# Antibody interface changes against a bacterial plasmid stabilization protein

The target was a plasmid stabilization protein from bacteria. Its site was mostly helical, with a small contribution from a strand, and mixed hydrophobic and charged side chains.

Target sequence: MQLEILESARDDLSTGFEFYARKEPWLGPYFLETVFSAIESLKLHAGAHRKVYGYHRALTDRFPYAIYYSYEPPRVRIRAVVDCRRDPSWISAHLRG

Starting antibody Fv: VH: QVQLQESGPGLVKPSETLSLTCTVSGFSLDVFFAHWVRQAPGKGLEWLGVISLRGRTYYNTPFTSRLTISVDTSKNQFSLKLSSVTAADTAVYYCARMDISLSFHWGQGTLVTVSS VL: EIVLTQSPDFQSVTPKEKVTITCRASQSVSKFLHWYQQKPDQSPKLLIKHASTLLSGIPSRFSGSGSGTDFTLTINSLEAEDAATYYCQQLFAQPYTFGQGTKLEIK

Here is the predicted structure of the unmutated complex.
Amino acid sequence: MQLEILESARDDLSTGFEFYARKEPWLGPYFLETVFSAIESLKLHAGAHRKVYGYHRALTDRFPYAIYYSYEPPRVRIRAVVDCRRDPSWISAHLRG
Amino acid sequence: QVQLQESGPGLVKPSETLSLTCTVSGFSLDVFFAHWVRQAPGKGLEWLGVISLRGRTYYNTPFTSRLTISVDTSKNQFSLKLSSVTAADTAVYYCARMDISLSFHWGQGTLVTVSS
Amino acid sequence: EIVLTQSPDFQSVTPKEKVTITCRASQSVSKFLHWYQQKPDQSPKLLIKHASTLLSGIPSRFSGSGSGTDFTLTINSLEAEDAATYYCQQLFAQPYTFGQGTKLEIK
């Protein structure tokens, strides 16, 4: 299984880290650990998640964040990592580019 | 497979600016944040600051007035500038990448001596 | 800033003995503490991340434990190549500070 985190998703992770670290310093590292763990689980579970906006969507456990990814075996490409409470039109625009 | 290599002048005069470049080679999903750490001869490790790939920085408090960390993603390079150096700034300077699991992966380090 | 205090500063040890190094944080860092080994003229090498997770390629004689403020690095049967300086680092909050180091030497 080949897992690739695209530049847009890396940017999303930095944004989420900074957002939570401003609330409490320890939340930044905790956010990354939680989301990384969910991303790593895709090595076993890729393709099992329902598609939303043309991408598979995996939800994280402790943060209101969704991982949007494409699965074309043996490749998993992480397209975006965003607050799932955002306006649907914002999310769909974010996934387009 | 990601490699980091520090480069820059090994000798800097007092009151001048120390300038270093960290070059990242290879493709890696793990290159997330870049850190600078230094170690004076015979002393412990001192964390200097961090930059994200988006260019956001945080500097250790003693260095906030003298330190600038920057990134040039088109060249896969991170830079450190430390102004107004004294002999106390003589150290081995390391760049390190922090992956999303918070692990540090270190370059080989480069000695910078501050001397007249 | 979070201060990390290691103990001891220096220890001269006999091969095959068990070695224990401690790191105490001035406030809780949860599990966000790393242990490094540094040999002369080398960059630090990560041994243990998040208090207890042994990195791939690190001998199983190394182990870590603790959470919150009190952490321990253990070498269960010291080998000659383990002579080095050991550092803890917290990744809980910036600045990501290091302990002062513990130097191990072989008797």

HC and LC mark the antibody's heavy and light chains, each numbered sequentially rather than by an antibody scheme. All structures were modelled, and effects on binding were computed from them, not measured. Each design was compared with the baseline, the best design up to that point.

## HC R56N + LC F32K

HC R56, in CDR-H2, formed a salt bridge with target E18, while LC F32, in CDR-L1, rested against target P29 and Y30. Changing them to asparagine and lysine reduced predicted binding, and the baseline stayed. The complex could not be modelled reliably, so the lost charge pair and the lost aromatic packing were both only possible causes.

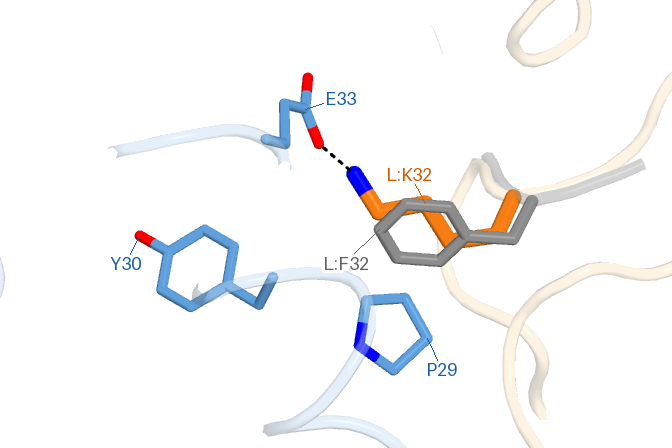
LC F32K is shown with target P29, Y30 and E33, with the old side chain in gray, the new one in orange and target residues in blue. Only one of the repeated predictions is pictured each time, with dashes for its possible hydrogen bonds; the discussion ignores those that don't recur across predictions.

## LC F92Y + LC Q94A

In CDR-L3, LC F92 lay against target W26 and LC Q94 grazed target F17. With tyrosine and alanine in their places, computed binding went down, and neither was kept. No dependable structure emerged to show which change was responsible.

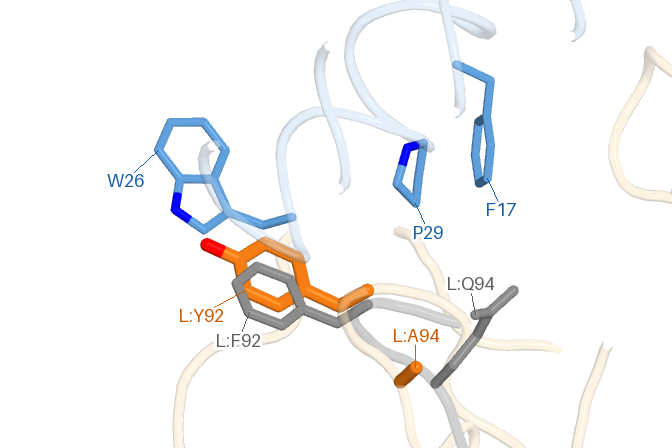
LC F92Y + LC Q94A is shown with target F17, W26 and P29.

## HC F32Y

This change added a hydroxyl to HC F32, a CDR-H1 residue that touched target L13, S14 and L32. Predicted binding was reduced, so phenylalanine remained. The antibody's placement was uncertain, but a longer, more polar ring may have fitted poorly between the target's leucines.

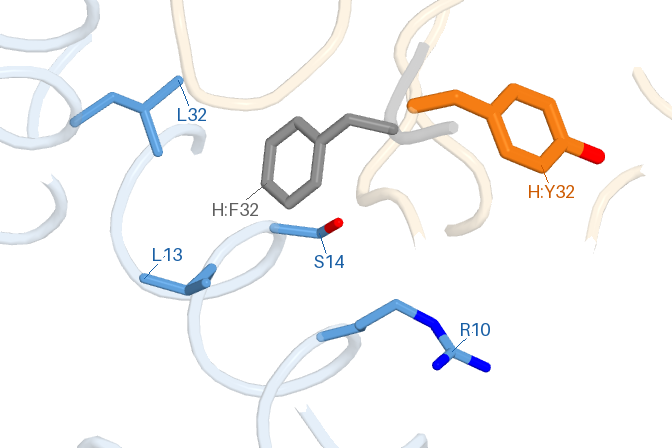
HC F32Y appears beside target R10, L13, S14 and L32.

## LC F32Y

The same substitution was made at LC F32, which contacted target P29 and Y30. Computed binding went up, and this design became the baseline. The tyrosine still leaned on target P29 and formed a hydrogen bond to target E33. It probably helped by offering the carboxylate a donor while preserving a ring against the proline.

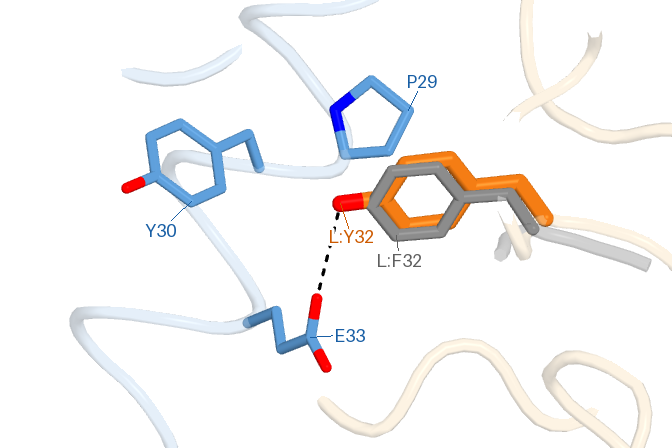
LC F32Y is drawn with target P29, Y30 and E33.

## LC K31H

Neighboring LC K31, which formed a salt bridge with target E33, was changed to histidine. Predicted binding improved, and the change was carried forward. A hydrogen bond to target E33 replaced the salt bridge. Histidine is less flexible than lysine and usually neutral, so it may have cost less to immobilize and remove from water.

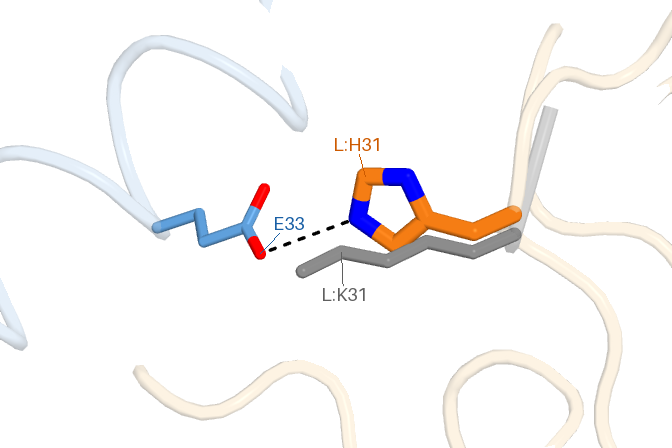
LC K31H is shown next to target E33.

## LC Y32F

LC Y32, which touched target P29 and hydrogen-bonded to target E33, was returned to phenylalanine. Predicted binding was essentially unchanged, and the baseline kept tyrosine. The phenylalanine contacted target P29, Y30 and E33 without the hydrogen bond. The hydroxyl's earlier benefit may therefore have depended on context, mattering less once LC H31 was bonded to the same glutamate.

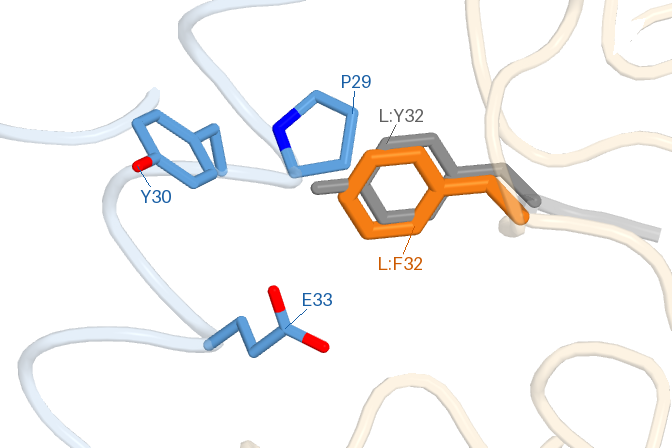
LC Y32F appears with target P29, Y30 and E33.

## HC R56E + HC L102N

HC R56 paired with target E18 but also lay near the positive target R22, and HC L102, in CDR-H3, sat against target P29. Changing them to glutamate and asparagine sent computed binding sharply down, and both changes were discarded. No reliable pose was obtained. Repulsion from target E18 and the loss of a hydrophobic contact were plausible causes that this design could not separate.

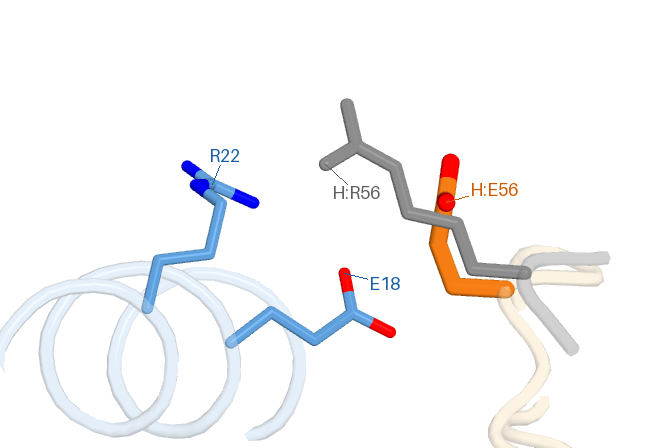
HC R56E is shown with target E18 and R22.

## HC S52L

HC S52, in CDR-H2, hydrogen-bonded to target E18 before its change to leucine. Computed binding held about level, so serine stayed. The leucine touched target F17 and E18, while HC F33 lost its contact with target S14. The new packing seemed roughly to offset the lost interactions.

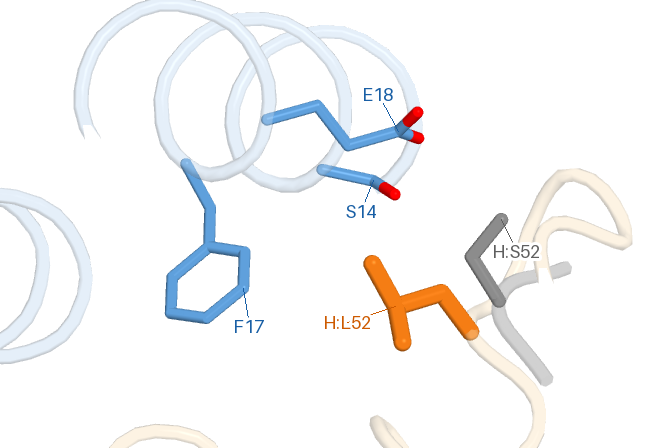
HC S52L is drawn beside target S14, F17 and E18.

## HC F32L

HC F32, which in this baseline contacted target R10, L13 and L32, was changed to leucine. Predicted binding improved greatly, giving a new baseline.

Leucine touched the same target residues, but contacts shifted elsewhere. HC R56 gained hydrogen bonds to target S14 and T15 and was no longer close to target R22. LC Y32 gained a hydrogen bond to the backbone of target Y30, while HC S52 lost its bond to target E18. A smaller hydrophobic side chain may have let the whole antibody settle more favorably, which would also fit the decline with the bulkier tyrosine.

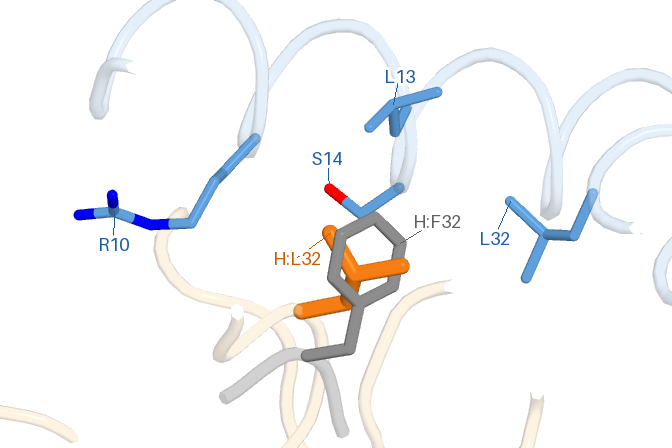
HC F32L is shown among target R10, L13, S14 and L32.

## HC Y58H + LC L91I

HC Y58, in CDR-H2, had no persistent target contact, and LC L91, in CDR-L3, only brushed target P29. With histidine and isoleucine at these positions, computed binding went up, and both entered the baseline. HC H58 still lacked a regular partner, and LC I91 remained marginal to target P29. The contacts did not explain the gain, and neither change could be credited alone.

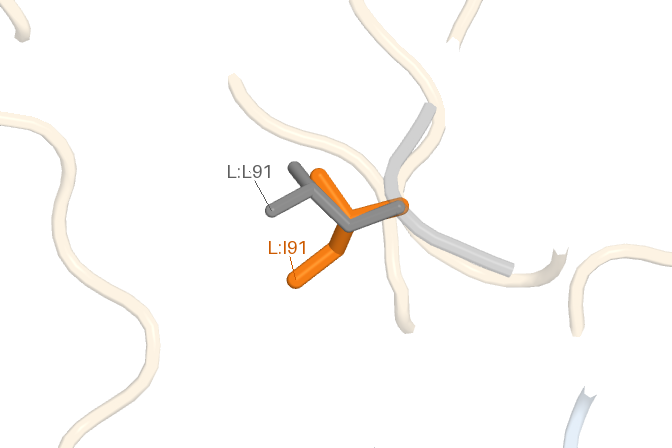
LC L91I is shown with no target residue near enough to draw.

## HC L32D + HC L53R

HC L32 was nestled against target R10, L13 and L32, whereas HC L53, in CDR-H2, only skimmed target R10. Their replacement by aspartate and arginine greatly reduced predicted binding, and the baseline stood.

The aspartate kept just a faint contact with target R10. The arginine touched target S14 and formed a salt bridge with target D11, but HC R54 lost its packing and HC R56 its salt bridge there. HC L29 also lost its backbone hydrogen bond to target R10, although HC S52 regained its bond to target E18. Either change could have contributed to the decline.

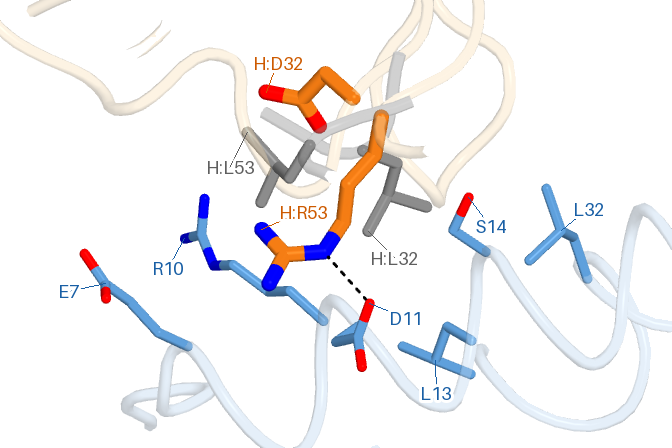
HC L32D + HC L53R appears with target E7, R10, D11, L13, S14 and L32.

## HC L53R

HC L53, at the edge of target R10, was next changed to arginine alone. Computed binding went down, and leucine was retained. The arginine formed salt bridges with target E7 and D11 but pressed against the like-charged target R10. Although hydrogen bonds appeared elsewhere, HC R54 and HC R56 lost their salt bridges to target D11, and HC R56 approached target R22. The added charge apparently competed for a partner that was already engaged.

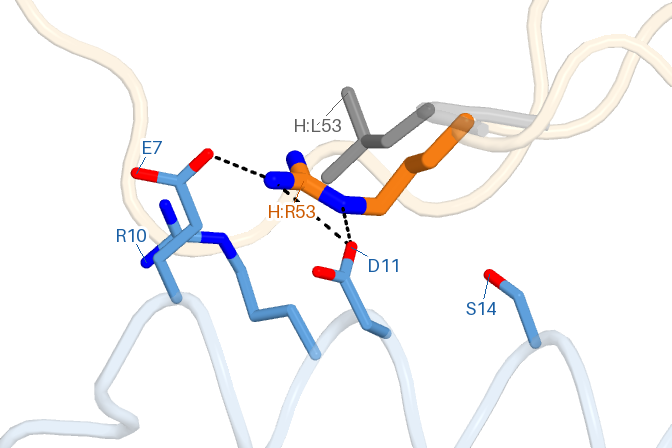
HC L53R is drawn with target E7, R10, D11 and S14.

## LC F92Y

LC F92, lying against target W26, was changed to tyrosine on its own. Predicted binding stayed about the same, and the change was not adopted. The ring still met target W26, with no evident role for the hydroxyl. This suggested that the earlier loss with LC F92Y + LC Q94A came from the alanine or the combination, though the baseline had since changed.

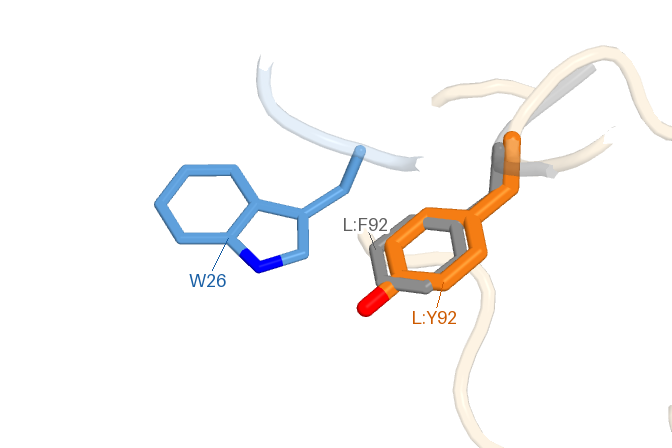
LC F92Y is shown beside target W26.

## HC L32D

Aspartate alone replaced HC L32, the partner of target R10, L13 and L32. The result was a steep drop in computed binding, and the baseline kept leucine. The aspartate formed a salt bridge with target R10 but no longer contacted the target's leucines. Other losses included the HC L29 backbone bond to target R10, HC F33 packing with target E18 and the HC R56 salt bridge to target D11. The new charge pair, even with hydrogen bonds gained elsewhere, probably could not make up for the hydrophobic fit.

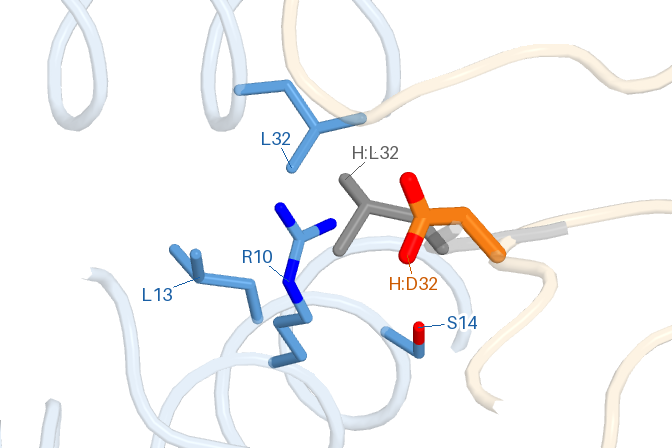
HC L32D appears among target R10, L13, S14 and L32.

## HC F33R + LC Y96K

HC F33, in CDR-H1, lay across target S14, F17 and E18, and LC Y96, in CDR-L3, lightly touched target F17. When they became arginine and lysine, predicted binding was strongly reduced, and the pair was dropped. The modelled arrangement was too uncertain to assign contacts. Replacing aromatic rings with charges around target F17 was a likely cause, but neither change was tested alone.

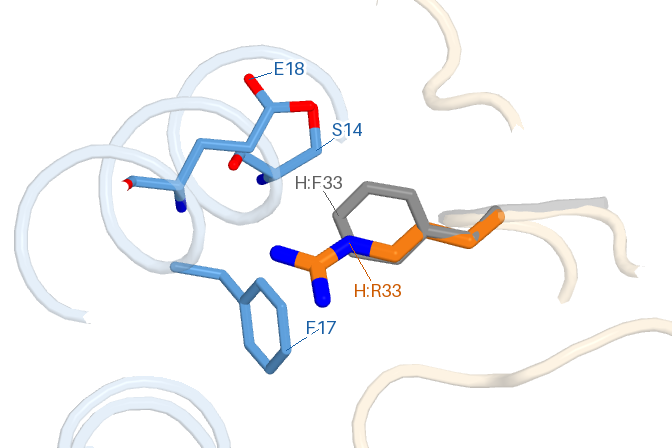
HC F33R, laid onto the baseline's pose, is shown with target S14, F17 and E18.

## HC F32L + HC Y58H + LC K31H + LC F32Y + LC L91I

The best design combined these retained changes. Its predicted binding was greatly improved over the start, and its interface was modelled with confidence.

Final Fv: VH: QVQLQESGPGLVKPSETLSLTCTVSGFSLDVLFAHWVRQAPGKGLEWLGVISLRGRTHYNTPFTSRLTISVDTSKNQFSLKLSSVTAADTAVYYCARMDISLSFHWGQGTLVTVSS VL: EIVLTQSPDFQSVTPKEKVTITCRASQSVSHYLHWYQQKPDQSPKLLIKHASTLLSGIPSRFSGSGSGTDFTLTINSLEAEDAATYYCQQIFAQPYTFGQGTKLEIK

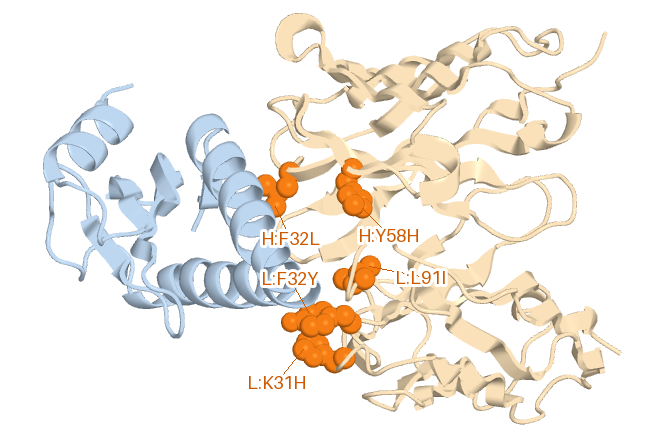
The whole final complex is shown with the target in pale blue, the antibody in pale orange and side chains that differ from the start as orange spheres.

The predictions favored a broad hydrophobic contact. At HC 32, facing target L13 and L32, leucine was preferred to an aromatic ring or an acid. HC F33 covered target F17, and either phenylalanine or tyrosine at LC 92 suited target W26. HC I100, S101 and L102 spanned target I5, L13, P29, L32 and F36, although none was varied alone.

Around this packing, the favored design met the target's acids with positive charges or hydrogen-bond donors. HC R54 engaged target D11, HC R56 engaged target D11 and E18, and histidine was preferred to lysine at LC 31 opposite target E33. Beside that histidine, either tyrosine or phenylalanine at LC 32 served against target P29. The predictions argued against added bulk or negative charge at HC 32 and against another arginine at HC 53. Less directly, from paired changes, they also argued against removing the positive charge at HC 56 or putting charged or polar side chains in place of those packed around target F17 and P29.